Scientist: The target is an ESX-1 secretion-associated protein from Saccharomonospora: MTGFFTSNDDLGDIASSVDDIESDVRSVRETWNSGTGDGAAAFATVECGAAFSDVRSGVAALLHDRAVKYAGVAESIREGRSAYERVEDAVSEAIDRVVPDQITDLFGGN

The starting binder is a nanobody, numbered sequentially along its chain: QVQLVESGGGLVQVGGSLRLSCVVSGSYSSLAYMGWYRQAPGKRREMVADIASFGSTKYAGSVKGRFTISRDNAKKTSYLQMNNVKPEDTGVYYCRLDGWEDYWGQGTQVTVSS

Folding the sequences together gives this model.
């Protein structure tokens, strides 16, 4: 059986790229909030102002939730990298032994 | 209404340790990020440490290995453990809550003396 198709360095690079996306989304929310600050006051009616405030808050919540989702993806990738590192350590210690397929158990065990 | 209250600042000798705390009150996203920033006189506010709700952390290069951020979600508190402090760590430290909105504390002074 061949090992993994993705090296430990590749997983780290992918996780870092996802970290960058997370940071960008956090910045977009900050810009959205500051750019739409008191926008409700620009509307002629209270109902239109309130509708704008609902959209503003909804977009901010969606952007925040998306950033957190990317943070979760990056962390899930790092957990896989940690399991891979444990298997490499076990092989080094075992010298000339067949290594059990413990990687499946360590990748979140379902 | 969200409020952040920092504590634990003060005078510390070079090479010493100090622990900052930030207690958050009010209604905010349970997935909010908590962070610590600092500002030295005449300089811009800079990120020191940041921690996601599930514990993932990021640090400024100048503090990595010396400072540790942590959070206790049940107590709505973040902590910044400052070890092996240096004169350049002197400044006002602000906690940040990054959720649906950005919230900042009032700041707590940390002064590193020889």
């Amino acid at each position: 059986m061949t090992g993994f198709f993705t090296s430990n360095d590749d997983l780290g690079d992918i996780a870092s790229s996802v970290d960058d996306i997370e940071s960008d989304v956090r910045s977009v929310r900050e810009t959205w909030n500051s750019g739409t600050g008191d926008g409700a006051a620009a509307f002629a009616t209270v109902e239109c102002g309130a509708a704008f405030s609902d959209v503003r808050s909804g977009v901010a919540a969606l952007l925040h939730d998306r950033a957190v989702k990317y943070a979760g993806v990056a962390e899930s990738i790092r957990e896989g990298r940690s399991a891979y590192e444990r298997v490499e350590d076990a092989v080094s210690e075992a010298i000339d032994r067949v290594v059990p397929d413990q990687i499946t158990d360590l990748f979140g065990g379902n | 209404q969200v409020q952040l209250v920092e504590s634990g600042g003060g005078l510390v000798q070079v090479g010493g340790s100090l622990r900052l705390s930030c207690v958050v009150s009010g209604s905010y996203s349970s997935l909010a990020y908590m962070g610590w920033y600092r500002q030295a006189p005449g300089k811009r506010r800079e990120m020191v440490a940041d921690i996601a709700s599930f514990g993932s952390t990021k640090y400024a290069g100048s503090v990595k290995g010396r400072f540790t951020i942590s959070r206790d979600n049940a107590k709505k508190t973040s902590y910044l453990q400052m070890n092996n402090v240096k004169p350049e760590d002197t400044g006002v430290y602000y906690c940040r809550l990054d959720g649906w909105e950005d919230y900042w504390g009032q700041g707590t002074q940390v002064t590193v003396s020889s």

Colleague: The structures are computed, not measured, so every effect on binding is a prediction.

Scientist: The first trial pairs S29D in the binder's CDR1 with E101Y in CDR3. Ser29 hydrogen-bonds to target His64, while Glu101 hydrogen-bonds to target Asn33 and forms a salt bridge with target Arg56. What outcome would you anticipate?

Colleague: A predicted decline, so the starting design remains the current lead. The variant has no reliable pose. Tyrosine cannot keep the salt bridge, but either mutation could be responsible.

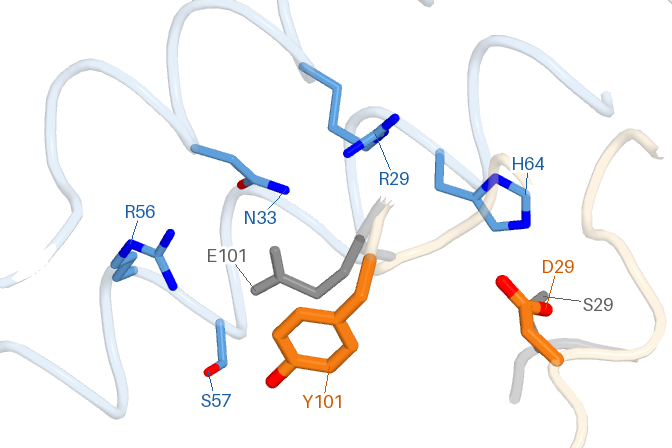
S29D and E101Y overlaid on the earlier pose near target Asn33, Arg56 and His64, with old side chains gray, new ones orange and target residues blue. The close-ups each come from a single predicted structure, whose polar contacts are dashed; some don't hold up in repeat predictions, and the text doesn't count them.

Scientist: Binder Leu31, in CDR1, rests against target Val68. Does L31S bring stronger binding?

Colleague: Yes, stronger binding is predicted, and L31S joins the current lead. Serine still touches Val68 and hydrogen-bonds to target His64 through both backbone and side chain, while binder Ser29 releases that histidine. A small polar residue apparently anchors this spot better.

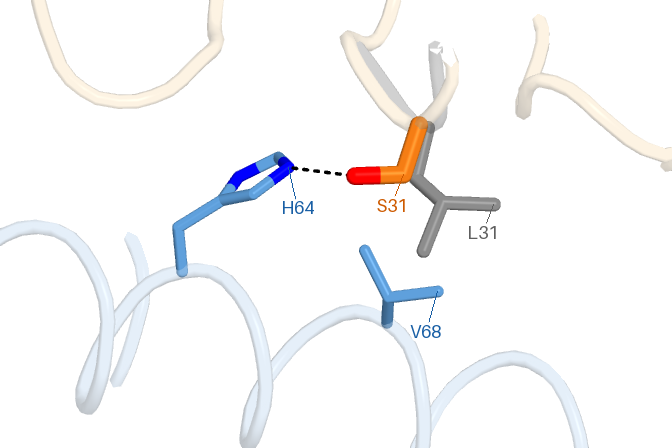
L31S with target His64 and Val68.

Scientist: Binder Phe54, in CDR2, lies against target Ala71, Gly72 and Glu75. Does F54Y improve, impair or maintain binding?

Colleague: It likely impairs it greatly. Tyrosine hydrogen-bonds to the Ala71 backbone but leaves Gly72, and hydrogen bonds from binder residues 31, 100 and 101 disappear. The hydroxyl may disturb the ring's close fit against the helix.

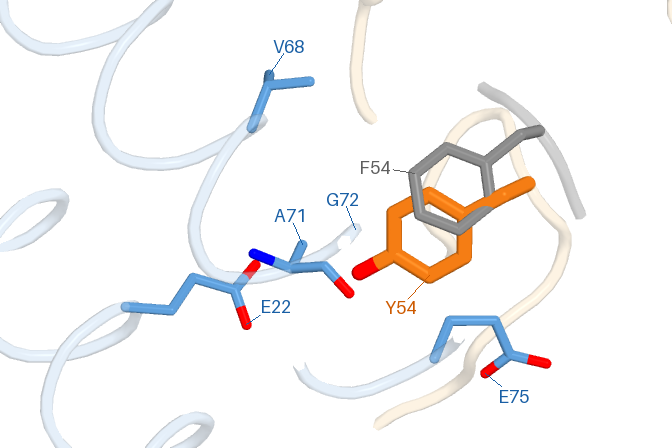
F54Y with target Ala71, Gly72 and Glu75.

Scientist: Binder Ser56, also in CDR2, hydrogen-bonds to target Glu75. Does S56R leave binding intact?

Colleague: No, it is predicted to impair it. Arginine trades that bond for salt bridges with target Asp19 and Glu22, but approaches the positive target Arg26. The same three hydrogen bonds vanish elsewhere, and in this setting the losses seem to outweigh the gains.

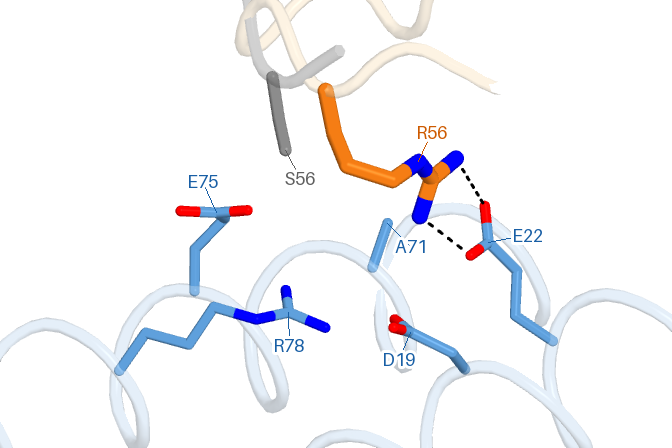
S56R with target Asp19, Glu22 and Glu75.

Scientist: In CDR1, binder Ala32 grazes target His64. Binder Tyr33 contacts target Glu22, Arg26, His64 and Val68, hydrogen-bonding to Glu22 and the backbone of Ala67 and Val68. Could A32F with Y33G weaken the interaction?

Colleague: Yes, it likely weakens it severely, and no dependable pose emerges. Removing such a well-connected ring is a plausible cause, though the added bulk at 32 could also contribute.

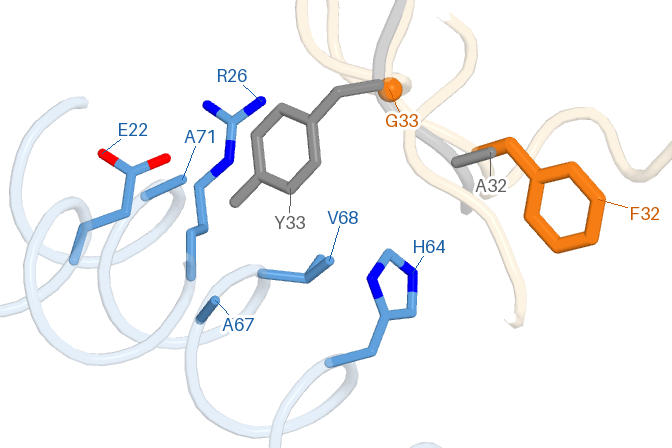
A32F and Y33G overlaid on the earlier pose near target Glu22, Arg26, His64 and Val68.

Scientist: The backbone of binder Gly99, in CDR3, hydrogen-bonds to target Arg29 and His64. Does G99Q make the binder stickier?

Colleague: No, far less sticky in the prediction. Glutamine keeps only the Arg29 bond, and binder Glu101 loses target Asn33. Glycine may allow a close approach or backbone shape that a side chain hinders.

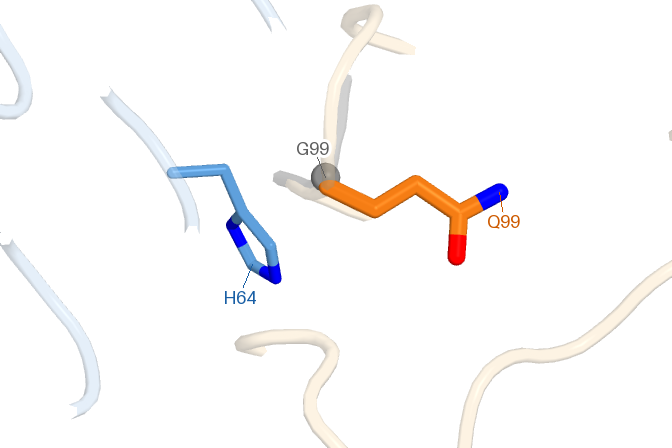
G99Q with target His64.

Scientist: Binder Asp98 forms salt bridges with target Arg26 and Arg29, close to the similarly charged target Glu30. What would you expect from D98N?

Colleague: A predicted decline. Asparagine has a similar shape but no charge, and makes just a hydrogen bond to Arg26. The two arginines probably want an acidic partner, even with Glu30 nearby.

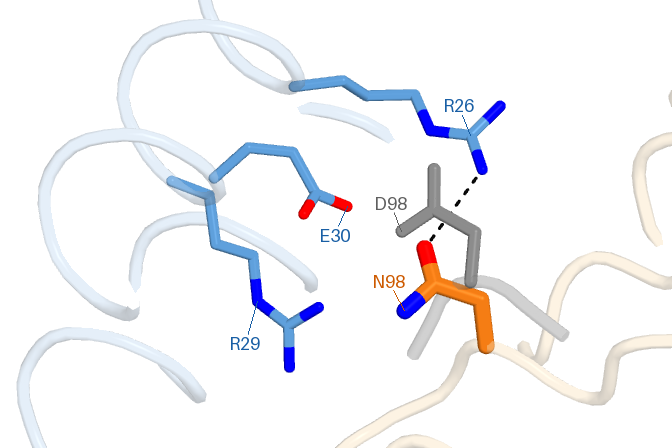
D98N with target Arg26, Arg29 and Glu30.

Scientist: In the current lead, binder Ser29 only brushes target His64. Does S29D alone strengthen binding?

Colleague: No, predicted binding weakens sharply. Aspartate makes equally little contact, yet CDR3 loses hydrogen bonds to target His64 and Asn33. The local contacts don't explain so large an effect, but this mutation may have contributed to the first trial's decline.

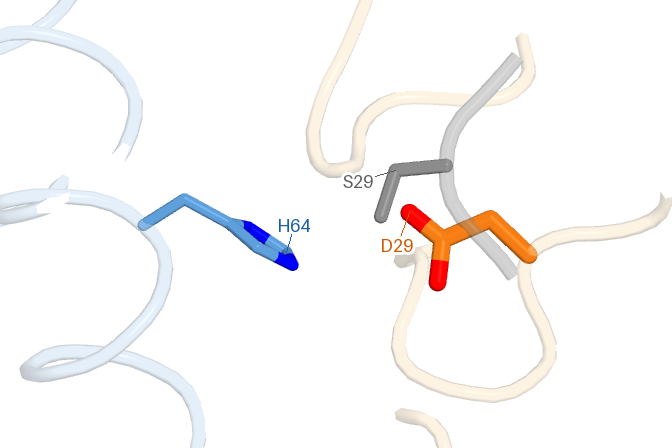
S29D with target His64.

Scientist: Binder Asp102, like Asp98, pairs with target Arg29 and sits near target Glu30. What is your estimate for D98N with D102K?

Colleague: It likely impairs binding heavily, leaving no trustworthy pose. Two negative charges facing the arginines disappear and a positive one arrives. The drop exceeds that of D98N alone, suggesting that lysine adds to the damage.

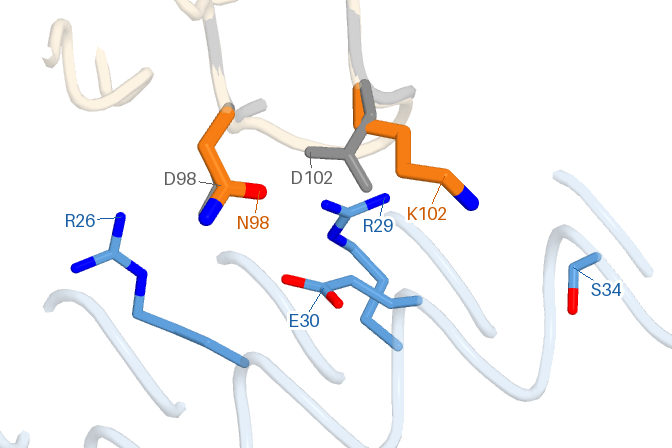
D98N and D102K overlaid on the earlier pose near target Arg26, Arg29 and Glu30.

Scientist: Binder Ser31 holds target His64 and Val68, and binder Glu101 engages target Asn33 and Arg56. Does S31L with E101D leave binding intact?

Colleague: No, the prediction is weaker binding. Leucine keeps Val68 but loses both His64 bonds, although binder Ser29 regains one. The shorter aspartate keeps Asn33 but misses Arg56. Reversing L31S probably hurts, and the share due to E101D is unclear.

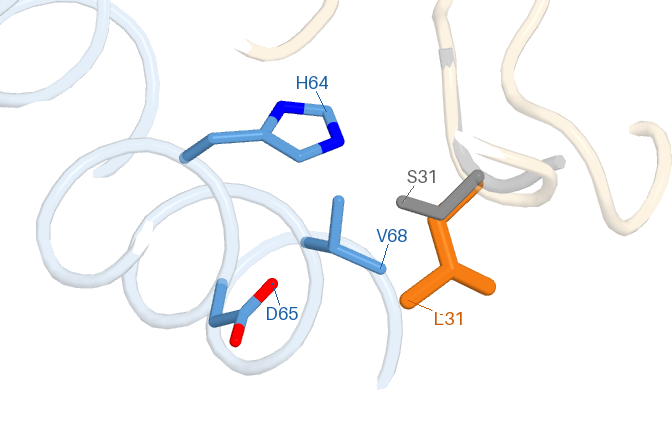
S31L with target His64, Asp65 and Val68.

Scientist: Binder Asp98 bridges target Arg26 and Arg29. Binder Trp100 leans on target Ala61 and His64, its backbone bonding to Arg29 and Asn33. Could D98E with W100Y weaken the interaction?

Colleague: Unlikely; it should strengthen it, and both mutations enter the current lead. Glutamate keeps both salt bridges without sitting close to target Glu30, and tyrosine preserves tryptophan's contacts. Reduced repulsion or a better ring fit may outweigh the hydrogen bonds lost at binder Gly99 and Glu101, but neither mutation can take sole credit.

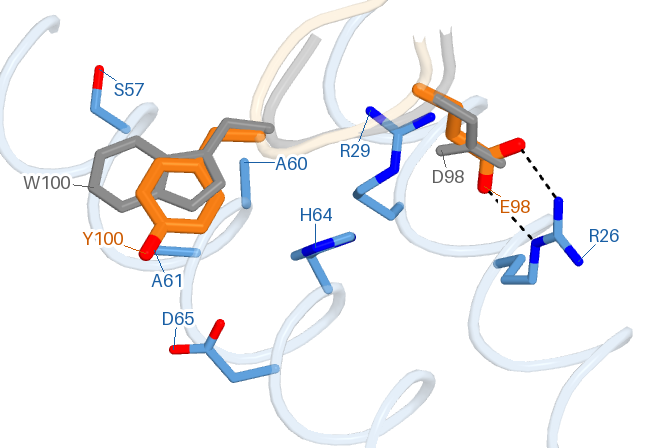
D98E and W100Y with target Arg26, Arg29, Ala61 and His64.

Scientist: Binder Ser29 skims target His64, and binder Ser56 now scarcely reaches target Glu75 and Arg78. Does S29T with S56R make the binder stickier?

Colleague: Yes, it is predicted to be stickier, and both are carried forward. Threonine still hardly meets His64. The new arginine pairs with target Asp19 and Glu22, despite nearby target Arg26 and Arg78, and binder Gly99 regains its His64 bond. S56R alone did worse earlier, so the difference may lie in threonine, the altered CDR3, or serine no longer having a Glu75 bond to lose.

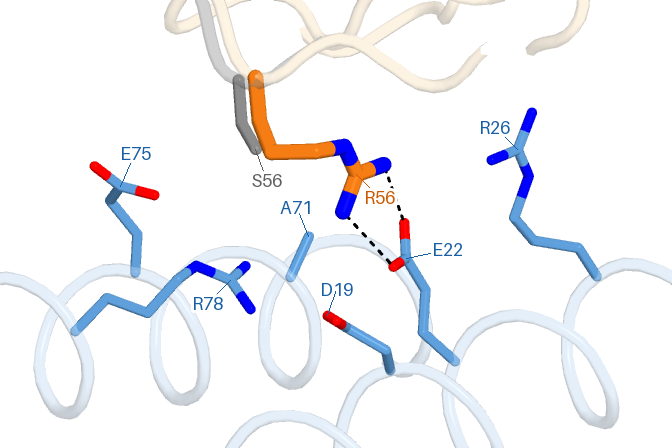
S56R with target Asp19, Glu22, Arg26 and Arg78.

Scientist: With binder Gly99 again bonding to target Arg29 and His64, what do you anticipate from G99F?

Colleague: A decline in predicted binding. The ring presses against His64, but the backbone bond to it goes, as it did with glutamine. Binder Lys58 also loses its salt bridge with target Glu22. Polar and aromatic replacements both fare worse, which suggests little room for bulk.

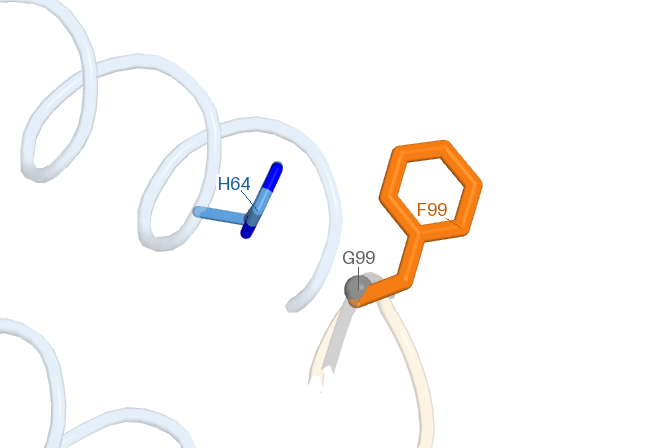
G99F with target His64.

Scientist: Binder Ala32 makes only glancing contact with target His64. Does A32V give stronger binding?

Colleague: No, modelled binding falls steeply. Valine nestles against target His64 and Val68, but binder Ser31 loses its side-chain bond to His64 and its Val68 contact, and Gly99 loses His64 too. The branched side chain seems to displace more useful neighbors.

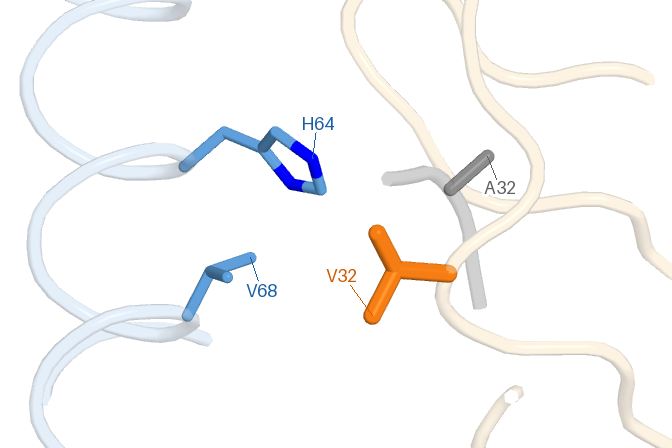
A32V with target His64 and Val68.

Scientist: Binder Ser31 bonds twice to target His64 and touches target Val68. Would S31H improve, impair or maintain binding?

Colleague: It likely impairs it. Histidine keeps Val68 but neither hydrogen bond, much like leucine, and binder Tyr33 slips off Val68. Polarity alone seems insufficient, so serine's small size probably matters too.

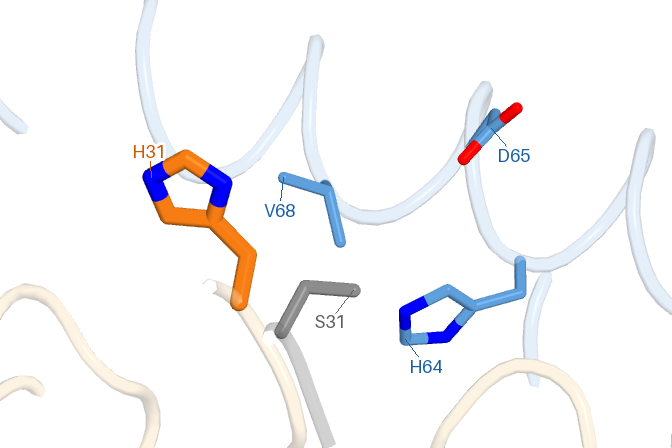
S31H with target His64, Asp65 and Val68.

Scientist: Binder Ser30, in CDR1, has no consistent target contact. Binder Tyr100 sits against target Ala61 and His64, with backbone bonds to Arg29 and Asn33. Does S30R with Y100W leave binding intact?

Colleague: No, it is expected to impair it. Arginine finds no stable partner either. Tryptophan gains a hydrogen bond to target Asp65 but loses Asn33, and the salt bridges of binder Lys58 and Glu101 break. The larger ring may shift the loop, though S30R could contribute.

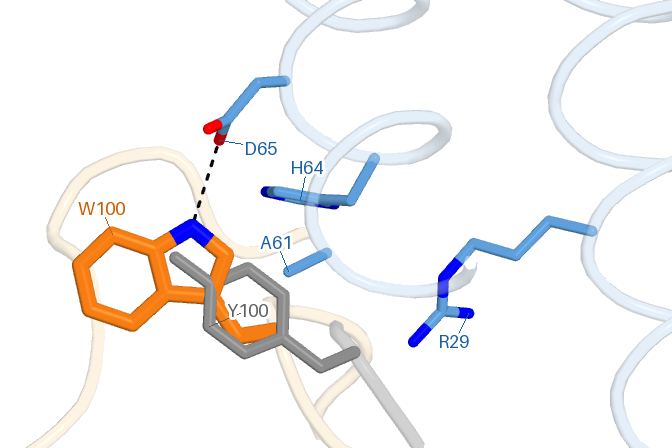
Y100W with target Arg29, Ala61, His64 and Asp65.

Scientist: Binder Phe54 covers target Ala71, Gly72 and Glu75, and Tyr100 sits as before. Could F54Y with Y100W weaken the interaction?

Colleague: Yes, it likely weakens it. Tyr54 hydrogen-bonds to target Glu22 and keeps Ala71, but leaves Gly72 and Glu75. Trp100 again trades Asn33 for Asp65, and binder Glu101 again loses target Arg56. F54Y was unfavorable alone, so the decline cannot be pinned on tryptophan.

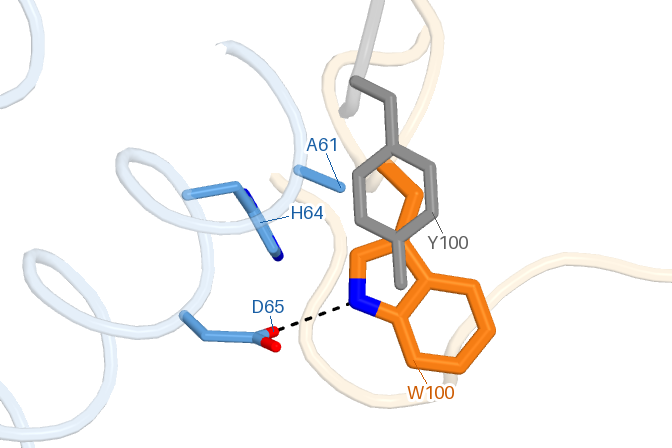
Y100W with target Ala61, His64 and Asp65.

Scientist: Which design is best overall?

Colleague: The current lead, carrying S29T, L31S, S56R, D98E and W100Y. It has a confidently modelled interface and is predicted to bind far better than the start.

Its sequence is: QVQLVESGGGLVQVGGSLRLSCVVSGSYTSSAYMGWYRQAPGKRREMVADIASFGRTKYAGSVKGRFTISRDNAKKTSYLQMNNVKPEDTGVYYCRLEGYEDYWGQGTQVTVSS

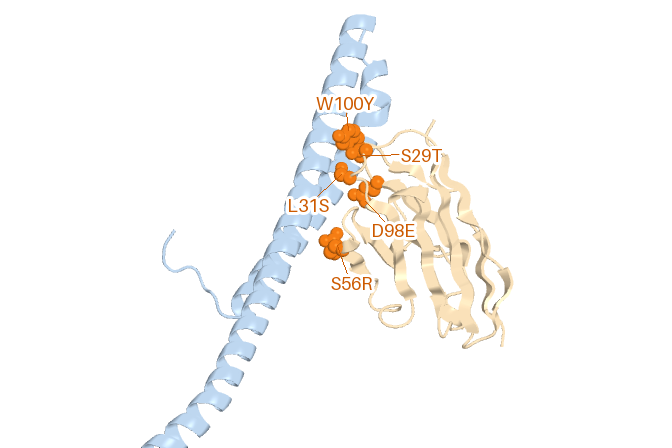
The final complex, with the target pale blue, the binder pale orange and side chains that differ from the start as orange spheres.

Scientist: What does this target want from a binder?

Colleague: The predictions favor acidic partners for target Arg26 and Arg29, supplied by binder Asp50, Glu98 and Asp102, with Glu101 reaching target Arg56. Binder Arg96 pairs with target Glu30, and binder Lys58 and Arg56 face the acidic patch of target Asp19 and Glu22, though the value of arginine at 56 seems to depend on context.

Around target His64 and Val68, they favor small binder residues, namely Ser31, Ala32 and Gly99, alongside the widely connected Tyr33. Binder Phe54 suits the surface at target Ala71 and Gly72, and Tyr100 suits Ala61 and His64, although its advantage over tryptophan is never isolated.

They disfavor bulk at binder positions 31, 32 and 99, aspartate at 29, a hydroxyl on the ring at 54, and removing negative charge opposite the target's arginines. A new contact is worth judging by what it displaces.